A lysine stands out at this site, carrying a positive charge on a loop beside a β-strand and a helix. The target is a ubiquitin-like domain-containing protein from Hymenochaetaceae fungi, and the binder is a 119-residue nanobody. All structures and outcomes here are computed predictions, plausible but untested by experiment.

Target sequence: MLLSDTEQKPDIKPDANEKIMLIVRHEDKEIKIALKSNHAMQKLFEAAGKAFQMDYKTLKFYYNDKRLRPDDSVASMEMEDGDEISAFLEQLGGSSAL

Starting binder: QVQLVESGGGLVQPGGSLRLSCAASGSVSSFIETGWYRQAPGEQRESVASMSRGGRVNYADSVKGRFTISRDNAKNTVALQMNSLKPEDTAVYYCHAGEDEDDLEVWYWGQGTQVTVSS

Modelled complex:
């Protein structure tokens, strides 16, 4: 959902660490993870693996065709609320299959 | 890890009732929010009813007064009582829940249960 230009934030001050919602997809399954903009992707990988009942180390995570690294963050990758991350099985120790 | 499993769907006549249940493998009392969404063919998934950790409930206008969400912490389930069902309530109903996990919120979907209301 596009954030409305007419929206009104809560009375609290805007927080740069306010959580955003990301969609994480693996095959025909998806989950949503809310995290702060400075959270490392490592936390997202661990949570997604747990949710998919897989070892996250067997998964490759991509955002906009870029492979995400553990130290990437919402802020460093300029992710927005509602954005999607795709998880694919790791083939041979991290090689991209295409 | 949290798994959500819906049950109680089926075929019912207009004006009838159904009770959906969502069994969770995690503690439902610790969820930030749990609720029910539905999706009819060719439509977007829409929120039907939700309940916060503190018990605050919200309903879609189209179901208010007919549907009631409830939580049973002892059985670790969330239920949706659907009364006065209409053909437009026909959809796959999904349980949806979120939990805090280490500073993150992780939100899960169930696999869905079909509700069909037809004469």
């Amino acid at each position: 959902m596009l954030l409305s230009d007419t929206e009104q934030k809560p009375d609290i001050k805007p927080d740069a660490n306010e959580k955003i919602m990301l969609i994480v997809r693996h095959e025909d399954k998806e989950i949503k993870i809310a995290l702060k903009s400075n959270h490392a992707m490592q936390k997202l990988f661990e949570a997604a693996g747990k949710a998919f009942q897989m070892d996250y180390k067997t998964l490759k995570f991509y955002y906009n065709d870029k492979r995400l690294r553990p130290d990437d963050s919402v802020a460093s990758m300029e992710m927005e609320d509602g954005d999607e991350i795709s998880a694919f099985l790791e083939q041979l120790g991290g090689s991209s299959a295409l | 890890q949290v798994q959500l499993v819906e049950s109680g769907g089926g075929l019912v006549q207009p004006g009838g009732s159904l009770r959906l249940s969502c069994a969770a493998s995690g503690s439902v009392s610790s969820f930030i929010e749990t609720g029910w969404y539905r999706q009819a063919p060719g439509e977007q998934r829409e929120s039907v009813a939700s309940m916060s950790r503190g018990g605050r409930v919200n309903y879609a206008d189209s179901v208010k007064g007919r549907f009631t969400i409830s939580r049973d912490n002892a059985k670790n389930t969330v239920a949706l009582q659907m009364n006065s069902l209409k053909p437009e309530d026909t959809a796959v109903y999904y349980c949806h829940a979120g939990e805090d996990e280490d500073d993150l919120e992780v939100w899960y979907w169930g696999q869905g249960t079909q509700v069909t209301v037809s004469s």

Numbering is sequential along each chain, rather than following an antibody scheme. All substitutions are in the binder, and each mutant is built from and compared with the reference, the best design so far.

That lysine is target K19, which initially forms a salt bridge with binder E105. In the binder's CDR3, E105 and W107 make backbone hydrogen bonds with target strand residues A34 and K32. Binder L104 lies between strand and helix, while E101 and Y108 face the helix.

## Mutant 1

Changing D to E at positions 102 and 103, L to R at position 104 and E to Y at position 105 is predicted to make the nanobody bind worse. No reliable pose emerges, so new contacts cannot be read. Arginine may be ill suited to the place of L104, against target I33, L35 and the positively charged K43, but the four changes cannot be separated.

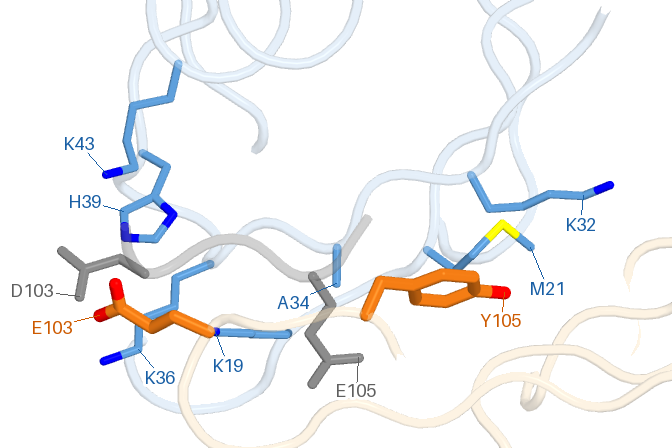
E to Y at position 105 and D to E at position 103 near target K19, A34 and K43, with old side chains gray, new ones orange and target residues blue. In every panel, a dashed line is a polar contact in that particular model; the text counts only contacts that most of the models share.

## Mutant 2

With D to Q at position 103 and V to E at position 106, the mutant performs worse than the reference in prediction, and its placement is uncertain. In the reference, D103 hydrogen-bonds to target K19 through the backbone, and V106 rests on target I33. Putting a carboxylate against that hydrocarbon side chain could be costly, as could losing the charge at 103.

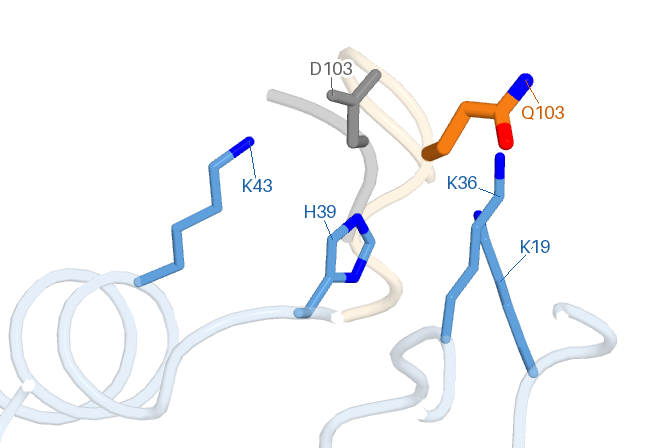
D to Q at position 103, overlaid on the earlier design's pose, near target K19, H39 and K43.

## Mutant 3

Next to the reference, the mutant with E to T at position 105 and V to L at position 106 is expected to bind worse. The model cannot place it with confidence. Threonine lacks the reach and charge that E105 offers target K19, and leucine changes the shape presented to target I33. Either could be responsible.

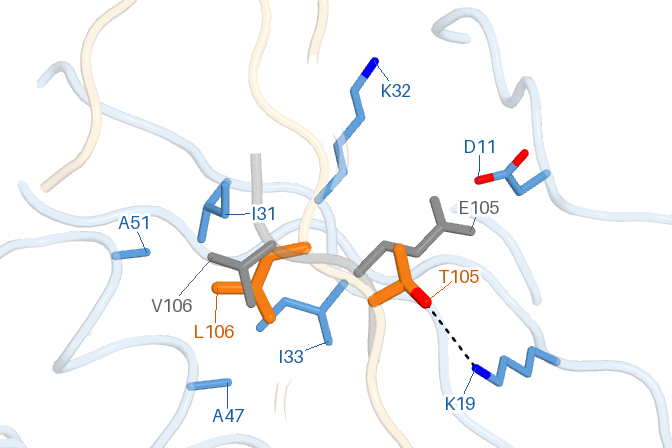
E to T at position 105 and V to L at position 106 near target K19, I33 and A47.

## Mutant 4

With Y to L at position 108, predicted binding improves. The tyrosine sits against target A51, whereas leucine only grazes A51 and I31, and binder Q1 loses its contact with target Q53. These contacts do not explain the gain, though a smaller nonpolar side chain may fit more easily between helix and strand. L108 is carried forward.

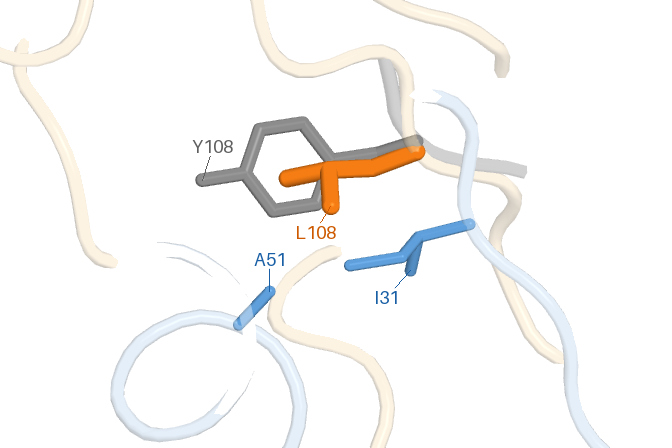
Y to L at position 108 beside target I31 and A51.

## Mutant 5

The substitution here is E to A at position 105, and modelled binding is diminished by it. No dependable pose remains. Alanine could still make the backbone hydrogen bond to target A34, so the loss probably comes from the side chain, which reaches target K19 and covers A34 in the reference.

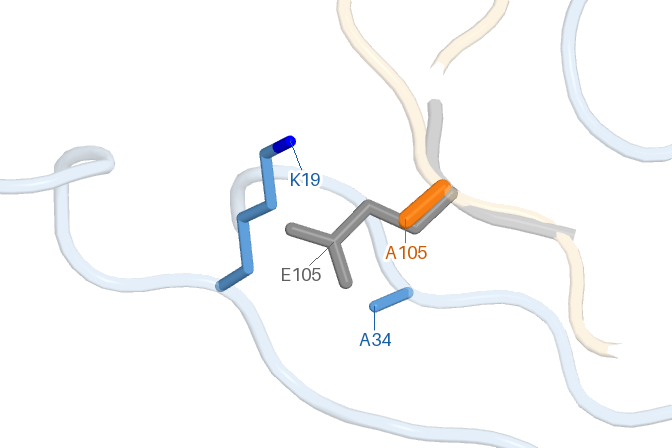
E to A at position 105 beside target K19 and A34.

## Mutant 6

In the model, N to S at position 58 with L to E at position 108 looks like a downgrade. Position 58, in CDR2, has no lasting target contact either way. E108 brushes target I31 and A51 much as leucine does, and binder D103 gains contact with target H39. The contacts show no clear cause, but a charge beside two nonpolar residues is a plausible one.

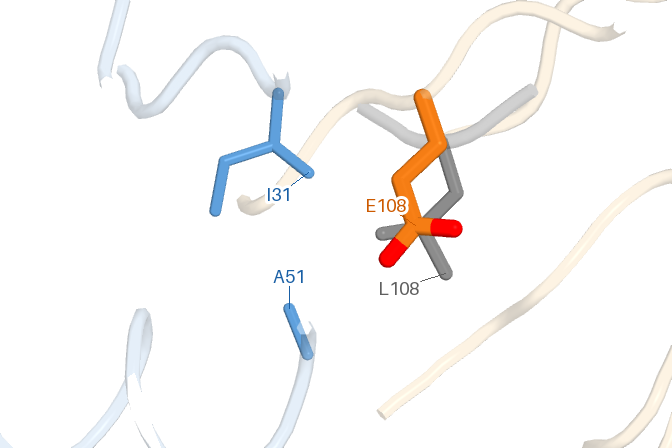
L to E at position 108 beside target I31 and A51.

## Mutant 7

Changing E to P at position 101 and L to F at position 104 is predicted to make the nanobody bind far worse, with no credible pose. In the reference, E101 lies on target A47 and forms a salt bridge with K50, while L104 nestles among target I33, L35, H39 and K43. Proline removes the charge and constrains the backbone, and phenylalanine may be too bulky for the leucine's niche.

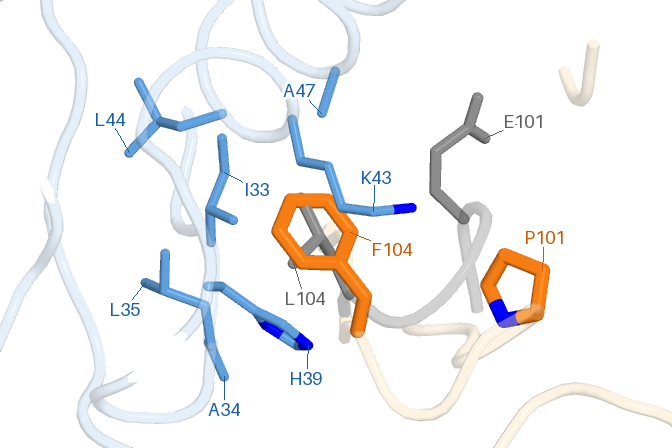
L to F at position 104 and E to P at position 101 near target I33, L35, K43 and A47.

## Mutant 8

The mutant with L to F at position 104 and L to M at position 108 performs far worse than the reference in prediction. Again the binder finds no settled position. Methionine is a fairly mild replacement for a leucine making little contact. Suspicion therefore falls on F104, shared with the previous mutant, although it is never tested alone.

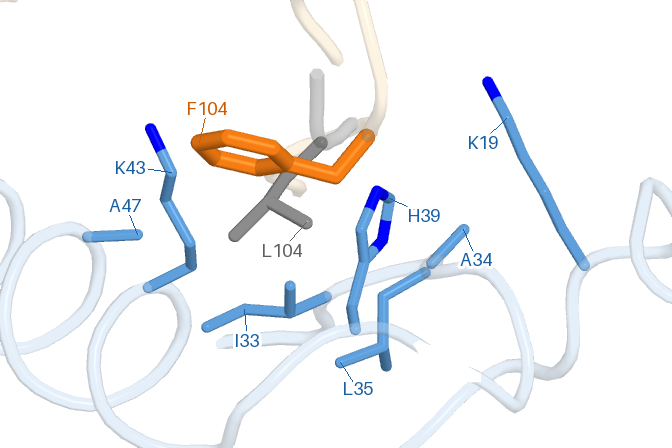
L to F at position 104 among target I33, L35, H39 and K43.

## Mutant 9

Next to the reference, the mutant with D to Q at position 102 and D to L at position 103 is expected to bind far worse. It yields no trustworthy pose. In the reference, D102 forms a salt bridge with target K43 but also sits near the like charge of target E46, and D103 has its backbone bond to target K19. Removing both carboxylates may leave this stretch poorly matched to a lysine-rich surface.

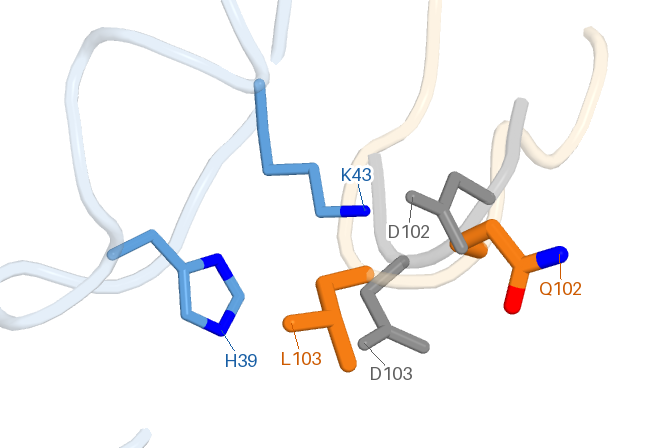
D to L at position 103 and D to Q at position 102 near target H39 and K43.

## Mutant 10

With E to V at position 99 and D to G at position 102, predicted binding improves. Neither residue at 99 holds a contact with the target. G102 gives up both the salt bridge to target K43 and the repulsion from E46, and the pose shifts. Binder Q1 regains target Q53, binder V2 meets target K50 and makes a backbone hydrogen bond with it, and E105 lies less closely on target A34.

Binder D103 now pairs with target K43. Glycine may let the loop relax into this arrangement, but its share cannot be separated from valine's. Both substitutions join the reference.

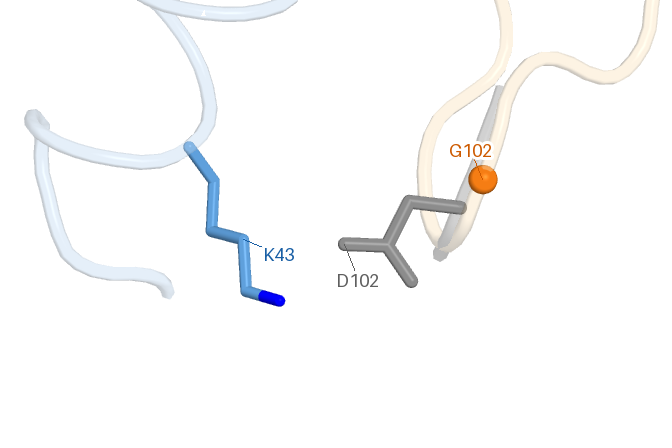
D to G at position 102 beside target K43.

## Mutant 11

Here D to T at position 103 is combined with L to W at position 108, and modelled binding is greatly diminished. The binder cannot be placed reliably. Threonine cannot keep the salt bridge to target K43. Since the shift, L108 sits properly against target I31 and A51, where tryptophan may simply be too large.

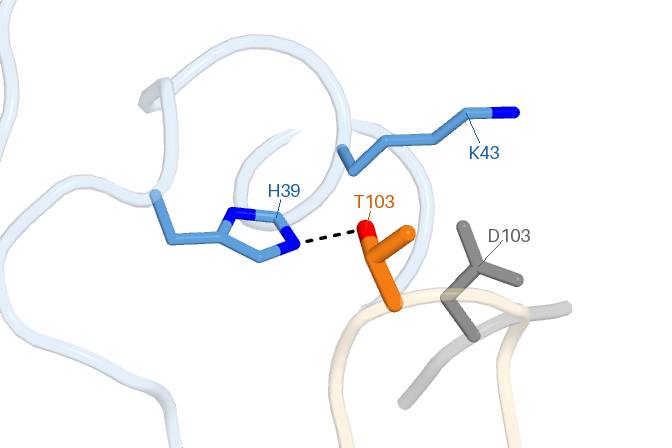
D to T at position 103 near target H39 and K43.

## Mutant 12

In the model, L to Y at position 108 looks like a large downgrade. Restoring the starting residue leaves no convincing pose, although the starting design has one. The shifted binder probably leaves less room beside target I31 and A51, so a ring that was once tolerated no longer fits.

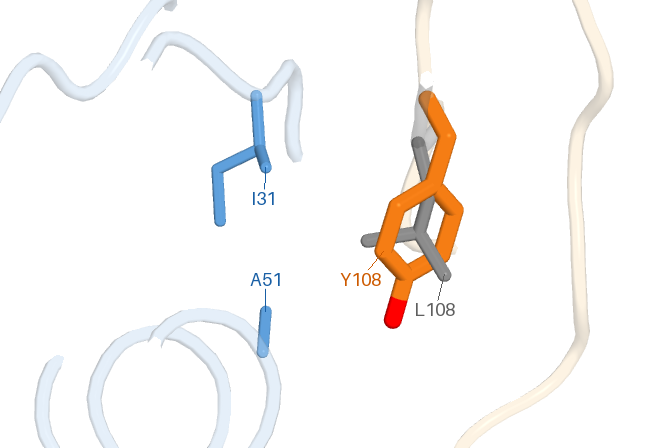
L to Y at position 108 beside target I31 and A51.

## Mutant 13

Changing L to S at position 108 is predicted to make the nanobody bind far worse. Serine only skims target I31 and loses A51. The pose moves, and although E105 settles back onto target A34, binder Q1 and V2 lose their hold on target Q53 and K50. Leucine seems to supply enough nonpolar bulk to fill this spot without crowding it, which may also steady the nearby N-terminus.

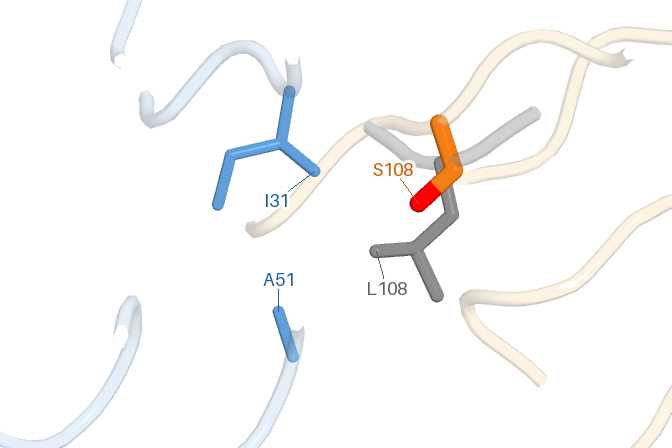
L to S at position 108 beside target I31 and A51.

## Mutant 14

With D to N at position 103 and E to R at position 105, the mutant performs far worse than the reference in prediction, and no clear pose is found. The original acids form salt bridges with target K43 and K19, respectively. Asparagine keeps the shape of aspartate without its charge, and arginine brings a positive charge toward K19. A poorer electrostatic match is the likely explanation.

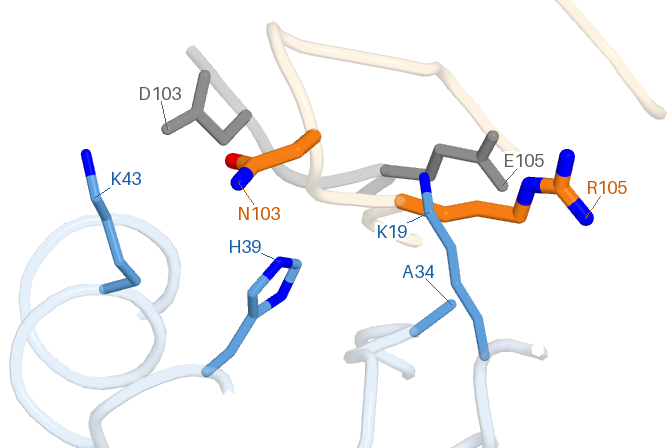
E to R at position 105 and D to N at position 103 near target K19, A34 and K43.

## Mutant 15

Next to the reference, the mutant with E to F at position 101 and E to Y at position 105 is expected to bind better. F101 trades the salt bridge with target K50 for packing against A47 and K50. Y105 likewise gives up the salt bridge with target K19, but lies against K19 and A34 and keeps the backbone bond. Binder L104 exchanges target H39 for A47, and V2 loses its packing on target K50.

A lysine has a long hydrocarbon stem, and covering it with a ring can plausibly replace an exposed charge pair. This mutant becomes the reference.

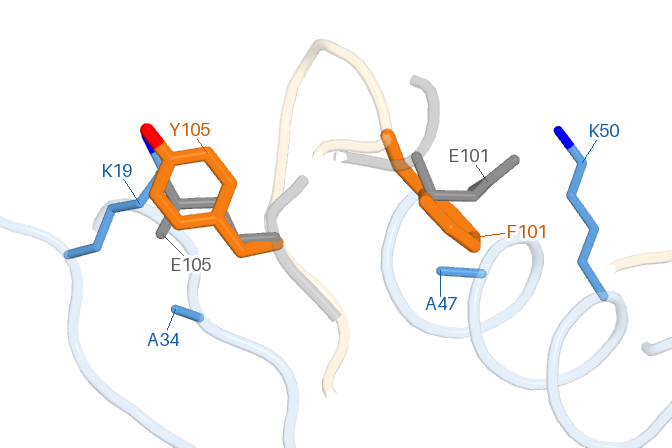
E to Y at position 105 and E to F at position 101 near target K19, A34, A47 and K50.

## Mutant 16

With R to I at position 56 and Y to E at position 105, predicted binding holds about steady. Position 56, in CDR2, stays clear of the target. E105 restores the salt bridge to target K19 and keeps the backbone bond to A34. Binder V2 gains target K50 and A51, and L104 returns from target A47 to H39.

Glutamate and tyrosine thus appear to be comparable partners for K19, which suggests that F101 matters more to the previous gain. The reference is unchanged.

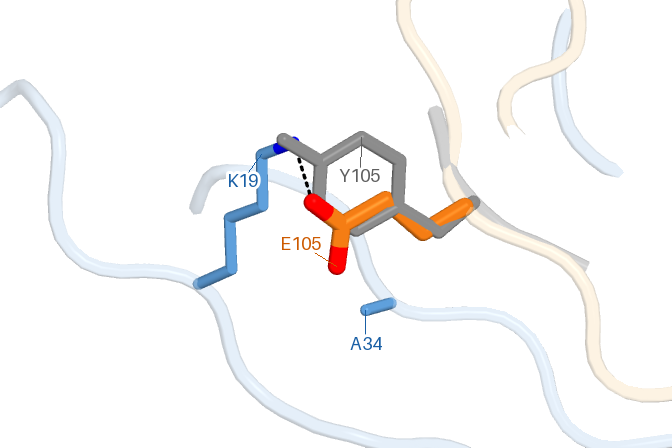
Y to E at position 105 beside target K19 and A34.

## Mutant 17

Here F to E at position 101 is combined with Y to H at position 105, and modelled binding is diminished. E101 still touches target A47 and K50 and recovers the salt bridge. H105 keeps only the backbone bond to target A34, with no contact to K19, and L104 again favors target H39 over A47. The restored charge pair apparently cannot make up for what is lost at the two positions.

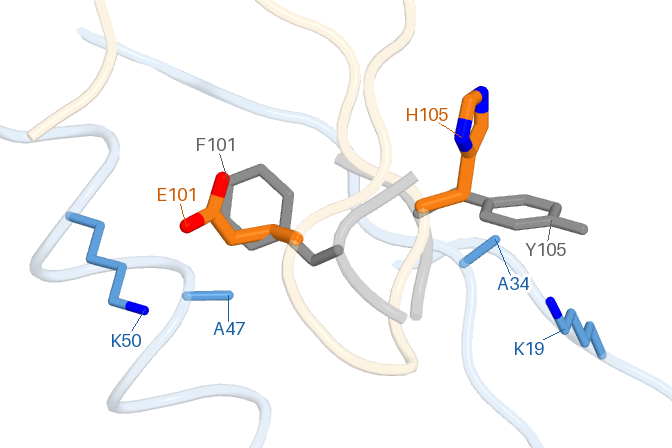
Y to H at position 105 and F to E at position 101 near target K19, A34, A47 and K50.

## Mutant 18

In the model, D to F at position 103 looks like a large downgrade. The ring lies against target H39 and K43, but the salt bridge with K43 is gone. As a single substitution, this is the clearest evidence that position 103 prefers aspartate, probably for its charge and small size. Swapping an acid for a ring evidently does not suit every lysine on this target.

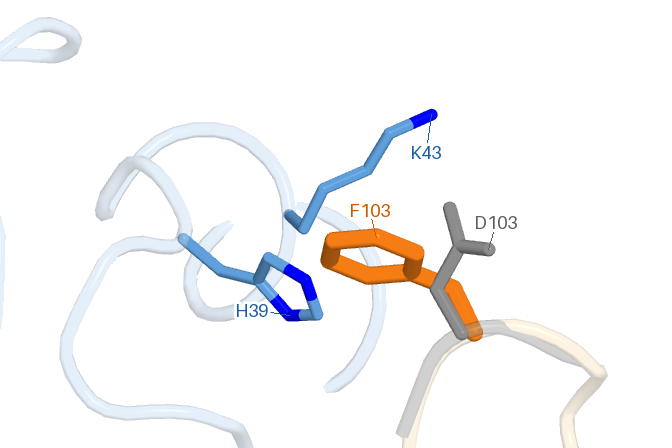
D to F at position 103 beside target H39 and K43.

## Mutant 19

Changing R to I at position 56, D to P at position 100, Y to E at position 105 and W to Y at position 107 is predicted to make the nanobody bind better. Positions 56 and 100 form no persistent target contact. E105 pairs with target K19 and rests on A34. Y107 lets go of A34 but keeps the contacts with target M21 and K32, including the backbone bond.

Binder F101 extends to target E46, and L104 exchanges target A47 for H39. Binder V106 and L108 lose their packing on target I33 and A51, respectively. The substitutions at 56 and 105 were neutral together in mutant 16, so the gain more likely involves proline stiffening the loop, the smaller ring at 107, or both. All four are kept.

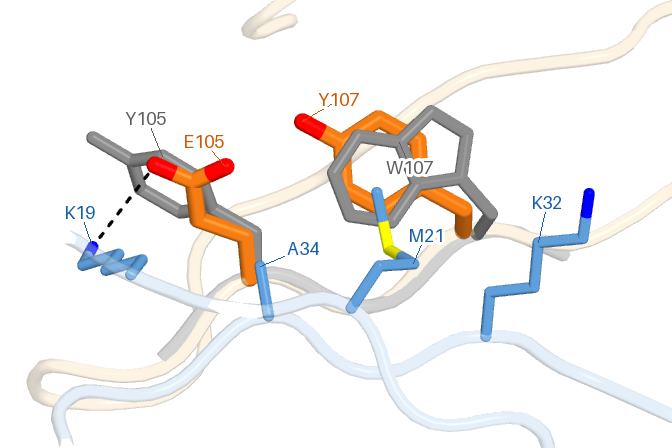
W to Y at position 107 and Y to E at position 105 near target K19, M21, K32 and A34.

## The resulting design

Mutant 19 is the best design overall, with a confidently modelled interface and far better predicted binding than the start. It differs from the starting binder by I56, V99, P100, F101, G102, Y107 and L108.

Final binder: QVQLVESGGGLVQPGGSLRLSCAASGSVSSFIETGWYRQAPGEQRESVASMSRGGIVNYADSVKGRFTISRDNAKNTVALQMNSLKPEDTAVYYCHAGVPFGDLEVYLWGQGTQVTVSS

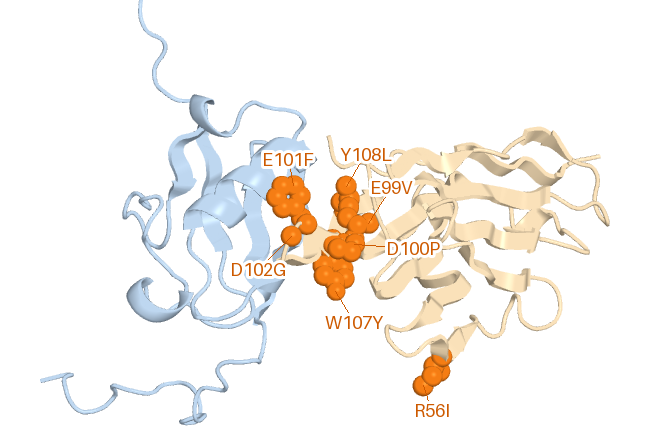
The final complex, with the target pale blue, the binder pale orange and the side chains that differ from the start as orange spheres.

## What the target wants

The predictions favor a CDR3 that pairs with the target strand, through backbone bonds from binder 105 to A34 and from 107 to K32, with an aromatic ring at 107 over target M21 and K32. Position 105 does best with glutamate or tyrosine reaching target K19. Leucine at 104 fills the niche formed by target I33, L35, H39, K43 and L44.

Along the helix, the favored designs have phenylalanine at 101 against target E46, A47 and K50, while binder Q1, V2 and Q3 engage target K50 and Q53. Aspartate is preferred at 103 and leucine at 108, even though the final model shows neither the K43 salt bridge nor firm packing at 108. Glycine at 102 and proline at 100 accompany gains and may help shape the loop.

The predictions argue against replacing D103, against alanine at 105, and against serine or tyrosine at 108. On weaker evidence from combined substitutions, they also disfavor phenylalanine or arginine at 104, threonine, histidine or arginine at 105, proline at 101, tryptophan at 108, and a negative charge at 106 or 108.